# Substitutions in an antibody Fv against ATP synthase subunit delta

The target was ATP synthase subunit delta from Acidobacteriota: MSRRVARPYAVALFEVTQREGVPALREIEGHLAAVSELFRHAPELLRVFEVPSVAPAAKRELVNTIAGTLSLRPEAQRMLIALEHHIRMRYLDEVVAFFRELVDRKEGIVRGRVEVPSRPDGEQVAALERALAVALGVRIELDVKVREELLAGFIVRVGSRVFDGSLLAQVRRFAASAAGE

The starting heavy chain (HC) and light chain (LC), each numbered sequentially, were: VH: EVQLQESGPSLVKPSQTLSLTCSVTGDSITSNYWSWIRKFPGNKLEYMGYISYNGNTYYHPSLKSRISITRDTSKNQHYLQLSSVTTEDTATYYCANDKNGYWGEGTLVTVSA VL: DIVLTQSPATLSVTPGDSVSLSCRASQSVEIGFHWYQQKSHESPRLLIKYATRLQSGIPSRFSGSGSGTDFTLSINSVETEDFGMYFCQQYYTYPFTFGGGTKLEIK

Here is the predicted structure of the unmutated complex.
Amino acid sequence: MSRRVARPYAVALFEVTQREGVPALREIEGHLAAVSELFRHAPELLRVFEVPSVAPAAKRELVNTIAGTLSLRPEAQRMLIALEHHIRMRYLDEVVAFFRELVDRKEGIVRGRVEVPSRPDGEQVAALERALAVALGVRIELDVKVREELLAGFIVRVGSRVFDGSLLAQVRRFAASAAGE
Amino acid sequence: EVQLQESGPSLVKPSQTLSLTCSVTGDSITSNYWSWIRKFPGNKLEYMGYISYNGNTYYHPSLKSRISITRDTSKNQHYLQLSSVTTEDTATYYCANDKNGYWGEGTLVTVSA
Amino acid sequence: DIVLTQSPATLSVTPGDSVSLSCRASQSVEIGFHWYQQKSHESPRLLIKYATRLQSGIPSRFSGSGSGTDFTLSINSVETEDFGMYFCQQYYTYPFTFGGGTKLEIK
Repeated sequence: MSRRVARPYAVALFEVTQREGVPALREIEGHLAAVSELFRHAPELLRVFEVPSVAPAAKRELVNTIAGTLSLRPEAQRMLIALEHHIRMRYLDEVVAFFRELVDRKEGIVRGRVEVPSRPDGEQVAALERALAVALGVRIELDVKVREELLAGFIVRVGSRVFDGSLLAQVRRFAASAAGE
Repeated sequence: EVQLQESGPSLVKPSQTLSLTCSVTGDSITSNYWSWIRKFPGNKLEYMGYISYNGNTYYHPSLKSRISITRDTSKNQHYLQLSSVTTEDTATYYCANDKNGYWGEGTLVTVSA
Repeated sequence: DIVLTQSPATLSVTPGDSVSLSCRASQSVEIGFHWYQQKSHESPRLLIKYATRLQSGIPSRFSGSGSGTDFTLSINSVETEDFGMYFCQQYYTYPFTFGGGTKLEIK
């Protein structure tokens, strides 16, 4: 439901900025994510946009203040103004998430998560990313999440797919076999 | 107004880790993308990677296994670490602000036994 | 990797001349393309952002044109402070790459 409301905003923003390239897209993603993070830490600011007794001009001034304080790109500021105007600021998190998906697709990146009992070194993570990339045919980036309740082993989540340590050994063997051919 | 200054050792031995600091004044490192770029002998430039306002990083694929870019927001600094260096890593290293194109003065790092 | 080919490698001119520097990309970078100047013993300076947008503080005698694969930096009436190296950069997609440079020199 919220994805249907957020999608048009994310698509419009992507189409306006994609000619500048991936760095511009990531900059705008980051600017909107910063506003979303601000609302997480100060939810009273987000609620201002939902209060009918607050004048539209005051809501607009709050958007302009946020944009100035965070040095937002004009495209990001315009997006916030559009959300304020349509009383849709509450969907900002979903807009950011969808926008990130669009940028990820442009880059050919698939994001995943690896859950481990203790933090691995970067070489271990990089090796796993390479193995998954070969097996899945896409560039993989993994976020590490430490889950101390895991006694041993690890779990990798990529989209809806779940790999345990045994499955990842199978993925590595498959990838090594394909590379040897 | 924005100023960037690289600091660190000018000589590093092969197999060691190269560590550099970028000190930023006139802007907060939480408001921009901050990158490392190096210039090899012969004027070849290589974009090594960046750290974003929220701490997300991007690294050049050829460096991904040995590069780390980190930050300390309380000191307004970001850092480059490049492990397992060889003489081919000898270059002038710059930190930069991607949005405005401001570069530091650069620091020459020589990798030699 | 997107290869940027700058030409000419060296351009010798007299102050007051107008010049154009070329950079060609091996595949389209649309407008994700920048021009830098680097004088001897100085850091690079951003001149043109996104192919055509003059950076604040840069003299108006500098201009950029092009999109896609073929880009031009123009300097109208070269001044003595303009001599040095000029680099193009694609900033459209990873990995970001630079051209090999054009040296603008007197005479």

All structures and outcomes here came from computational prediction, and none was measured in an experiment.

## The first LC loop beside target R19 and E20

The first candidate, LC I31Q, was predicted to bind worse than the starting design. LC I31 had rested against target R19 and E20, with a hydrogen bond between its backbone and that of R19. With glutamine, the complex could not be modelled reliably. Glutamine offers the same backbone groups, so the likelier cause was the loss of a branched, nonpolar side chain.

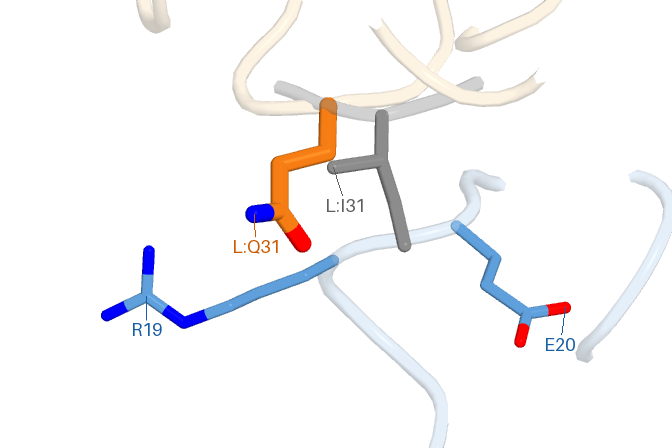
LC I31Q is shown beside target R19 and E20, with the old side chain in gray, the new one in orange and target residues in blue. These views use one predicted model apiece and draw its polar contacts as dashes; the discussion ignores those that don't recur across predictions.

With LC I31A, predicted affinity also fell. No dependable binding geometry emerged, but alanine was probably too short to cover target R19 and E20. Together, the two substitutions suggested a need for nonpolar bulk here, and the starting design remained the running best.

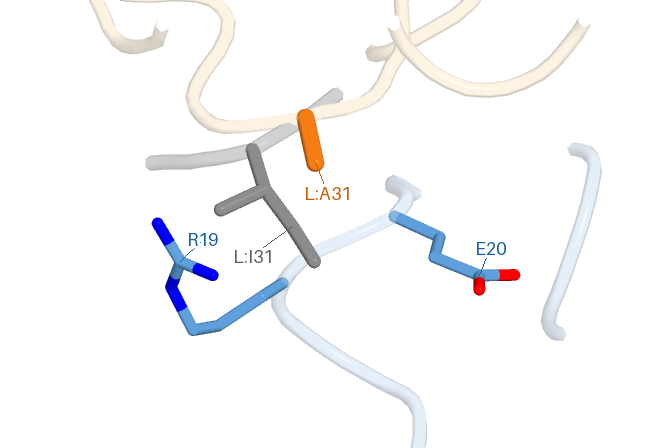
LC I31A is shown with target R19 and E20.

## The loops around target V22 and P23

Pairing LC Y94S with LC F96M was predicted to impair binding severely. LC Y94 had lain against target V22 and E107, and LC F96 against target P23. The candidate could not be placed on the target with confidence. Removing both rings may have stripped away too much packing surface, though their separate effects were unknown.

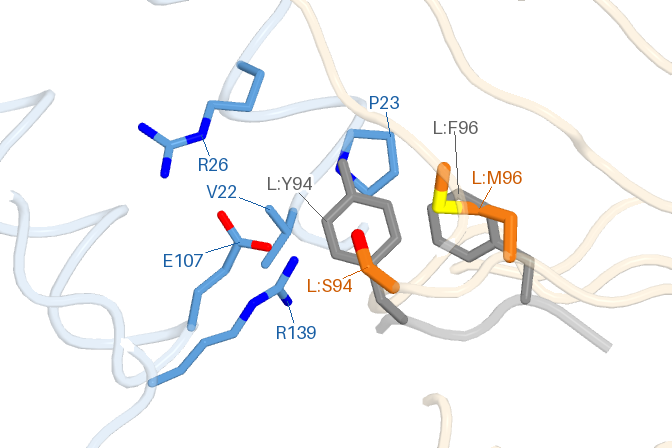
LC Y94S and LC F96M are shown near target V22, P23 and E107.

The combination of HC K99F and LC F96R was predicted to be advantageous and became the running best. HC K99 had only grazed target E27, H31 and S71, whereas the phenylalanine settled against target R73. At LC 96, packing on target P23 gave way to faint contact with P23 and E27.

Elsewhere, LC E30 gained a salt bridge to target K106, and LC Y50 gained hydrogen bonds to target E20 and R73. The salt bridge from LC R53 to target E20 disappeared, along with some packing on target R19 and E20. Exchanging a ring and a positive charge between the chains apparently suited this surface, but neither substitution could be credited alone.

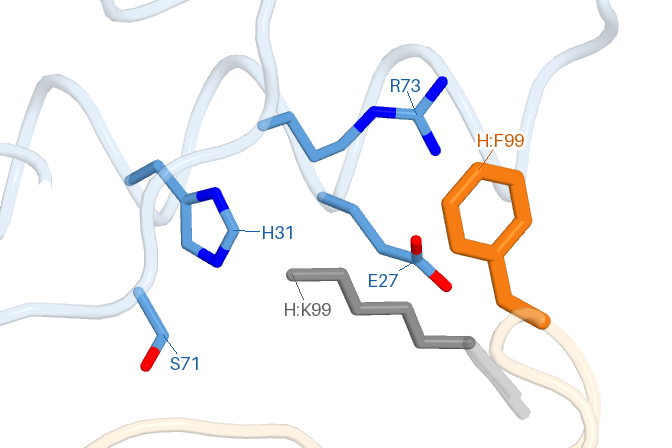
HC K99F is shown with target E27, H31, S71 and R73.

Predicted affinity fell steeply for the candidate carrying HC Y53L, LC E30R and LC Y92I. HC Y53 had contacted target G30 and A34 and hydrogen-bonded to the G30 backbone. LC E30 had formed salt bridges with target R19 and K106, while LC Y92 had touched target G21 and hydrogen-bonded to K106 and the V22 backbone. The new arrangement was uncertain, but charge repulsion at LC 30 and the loss of both tyrosines were plausible causes.

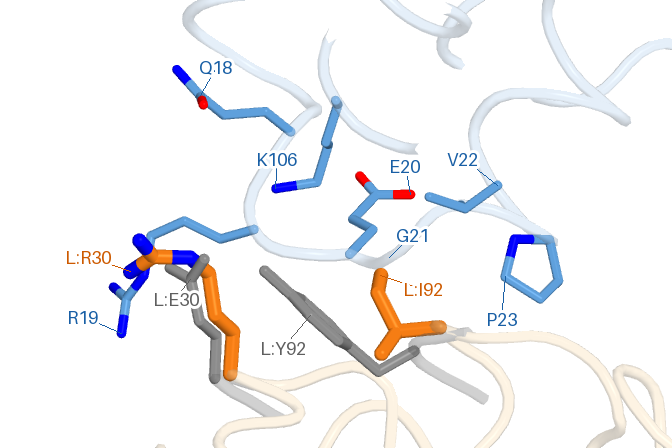
LC Y92I and LC E30R are overlaid on the earlier design's pose, near target R19, G21, V22 and K106.

HC F99V together with LC Y94D was predicted to be very damaging. The valine gave up the packing on target R73 and only brushed target E27. LC Y94 had covered target V22, P23 and R26, whereas aspartate brought a negative charge close to target E107, probably causing repulsion. The Fv shifted, breaking the hydrogen bond from HC Y53 to target G30 and the salt bridge from LC E30 to target K106.

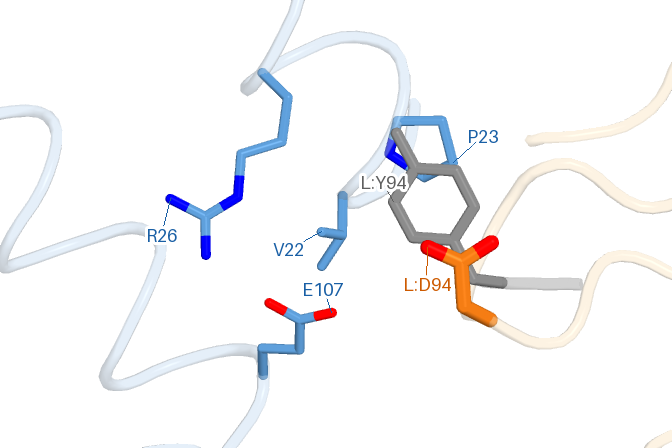
LC Y94D is shown among target V22, P23, R26 and E107.

A candidate with LC Y91A, T93D and Y94H was predicted to bind worse than the running best. LC Y91 had packed against target P23, A24 and E27 and hydrogen-bonded to E27, but alanine hardly reached the surface. LC 93 stayed peripheral, and LC H94 kept only target P23 from the tyrosine's contacts. New packing by HC Y53 on target A33 and LC R96 on target P23 apparently could not offset the losses, which included the salt bridge to target K106.

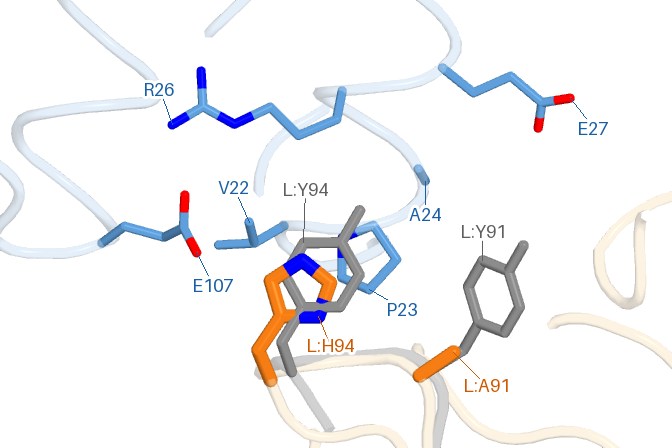
LC Y91A and LC Y94H are shown near target P23, A24, E27 and E107.

HC Y59P, LC Y91F and LC Y94H together were predicted to improve binding, and all three were carried forward. LC F91 lacked the hydroxyl for bonding to target E27, but it stayed against P23 and formed a backbone hydrogen bond with target V22. LC H94 now touched and hydrogen-bonded to target E107. HC 59 made no lasting target contact before or after.

The Fv moved, bringing HC Y33 and HC Y50 onto target R26, while HC F99 left target R73 and HC Y53 lost its bond to target G30. Because LC Y94H had appeared in both a losing and a winning candidate, it could not explain the outcomes by itself. Keeping a ring at LC 91 may have mattered, as may an indirect effect of the proline.

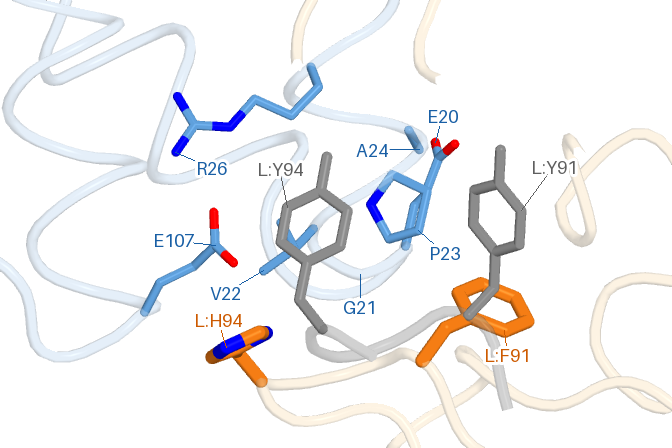
LC Y91F and LC Y94H are shown with target V22, P23, R26 and E107.

## The aromatic contacts around target R26 and R19

Introducing HC Y50H, Y58D and N100H made predicted affinity fall sharply. HC Y50 had hydrogen-bonded to target R26 and E107, but the shorter histidine held no stable contact. HC Y58 had hydrogen-bonded to target R26 and D104 and spread across E107, I109 and R111. Aspartate there found a salt bridge to target R139 but sat near the like charge of E107. HC H100 preserved the hydrogen bond to target E27, so the missing tyrosines seemed the likelier cause. HC T57, K64 and F99 also lost contacts.

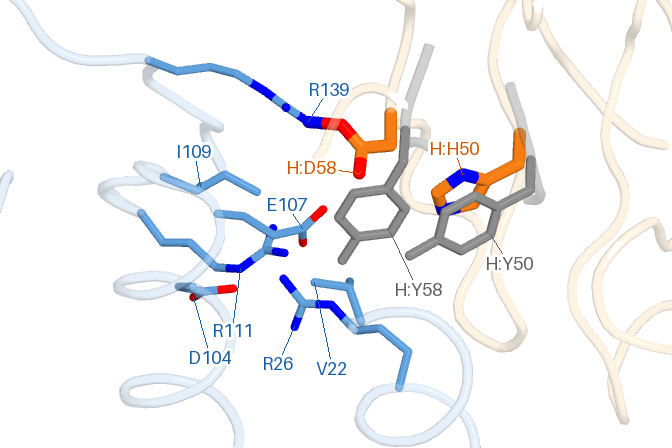
HC Y58D and HC Y50H are shown near target R26, D104, E107 and R139.

The candidate combining HC Y58R, LC E30R and LC R96P was predicted to bind far worse. It yielded no trustworthy model of the complex. It removed the broadly engaged ring of HC Y58 and replaced LC R96, which had leaned on target P23, with a backbone-constraining proline. LC E30 had only skimmed target R19 in the running best. Both new arginines may have met repulsion, from target R26 and R111 at HC 58 and from R19 at LC 30.

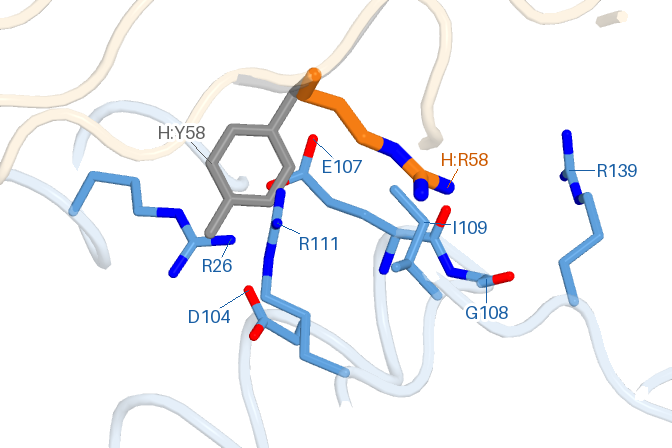
HC Y58R is overlaid on the earlier design's pose, beside target R26, D104, I109 and R111.

HC Y33Q with LC F91W and LC Y92L was predicted to be highly damaging. The original rings had rested on target R26, P23 and R19, respectively, and LC F91 had also made the backbone bond to target V22. The candidate's placement was too uncertain to read new contacts from. Glutamine and leucine may have offered too little flat surface, and tryptophan may have been too large.

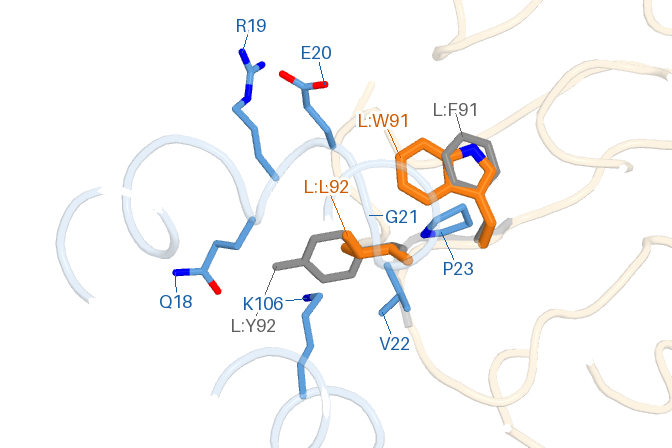
LC Y92L and LC F91W are overlaid on the earlier design's pose, near target R19, V22, P23 and K106.

## The second loops near target E20 and E107

Predicted affinity rose with the single substitution LC Y50Q, which joined the running best. The tyrosine had packed against and hydrogen-bonded to target E20, whereas glutamine bonded to the E20 backbone. LC I31 recovered its backbone hydrogen bond with target R19, and LC F91 gained packing on target G21. The slimmer polar side chain probably let this stretch of the target sit more snugly against the LC.

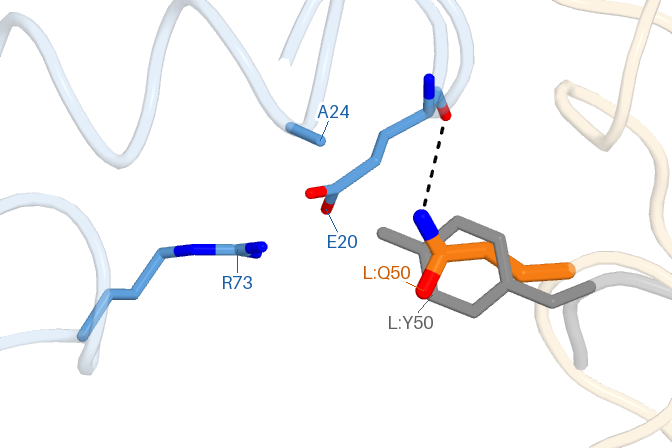
LC Y50Q is shown with target E20, A24 and R73.

HC N54H plus the reversion LC Q50Y was predicted to impair binding greatly. HC 54 made only glancing contacts, with target E29 and R100 before and R100 afterward. The restored tyrosine again packed against and bonded to target E20, replacing glutamine's bond to the backbone. HC T57 lost its hydrogen bond to target R111, and HC Y58 lost packing on target D104 and R111. Undoing a favorable substitution probably contributed, but the local contacts did not explain the size of the drop.

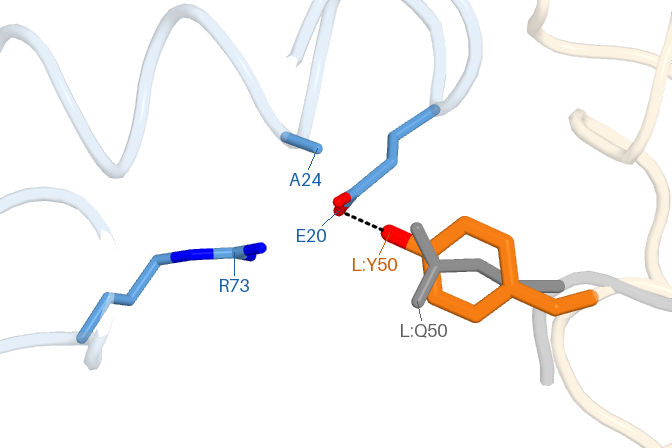
LC Q50Y is shown with target E20, A24 and R73.

For HC Y50N, HC N100F and LC Y92K together, predicted affinity fell far below that of the running best. HC Y50 had hydrogen-bonded to target R26 and E107, HC N100 had bonded to target E27, and LC Y92 had lain against target R19 and K106. No convincing complex was obtained. Asparagine was probably too short to replace tyrosine, phenylalanine lacked a side-chain hydrogen-bond donor, and lysine would have faced positive neighbors.

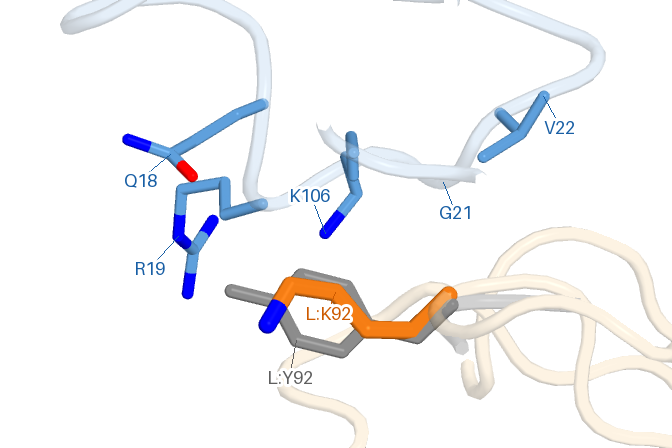
LC Y92K is overlaid on the earlier design's pose, beside target R19, V22 and K106.

## The whole interface

The best design carried HC Y59P and K99F with LC Y50Q, Y91F, Y94H and F96R. Its complex was modelled with confidence, and it was predicted to bind far better than the starting design.

Its sequences were: VH: EVQLQESGPSLVKPSQTLSLTCSVTGDSITSNYWSWIRKFPGNKLEYMGYISYNGNTYPHPSLKSRISITRDTSKNQHYLQLSSVTTEDTATYYCANDFNGYWGEGTLVTVSA VL: DIVLTQSPATLSVTPGDSVSLSCRASQSVEIGFHWYQQKSHESPRLLIKQATRLQSGIPSRFSGSGSGTDFTLSINSVETEDFGMYFCQQFYTHPRTFGGGTKLEIK

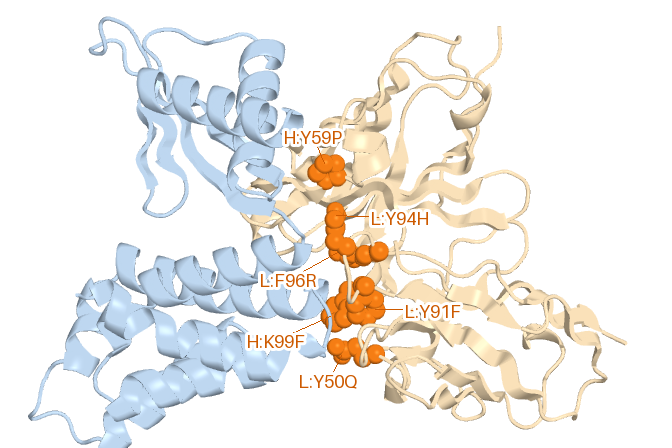
The whole final complex is shown with the target in pale blue, the binder in pale orange and side chains that differ from the start as orange spheres.

Along target R19 to P23, the predictions favored nonpolar bulk at LC I31 and glutamine over tyrosine at LC 50, the only preferences isolated by single substitutions. Combined substitutions pointed to rings at LC F91, LC Y92 and HC F99, accompanied by LC R96. Around target R26, D104 and E107, they favored HC Y33, HC Y50, HC Y58 and LC H94, rings able both to pack and to hydrogen-bond. The best model also kept HC Y53 against target E29 and G30, a hydrogen-bond donor at HC 100 for target E27, and an acid at LC 30 for target R19.

The predictions argued against trading the contacting rings for small or aliphatic side chains, placing acids at LC 94 or HC 58 near target E107, and placing positive charges at LC 30 or LC 92 near target R19 and K106.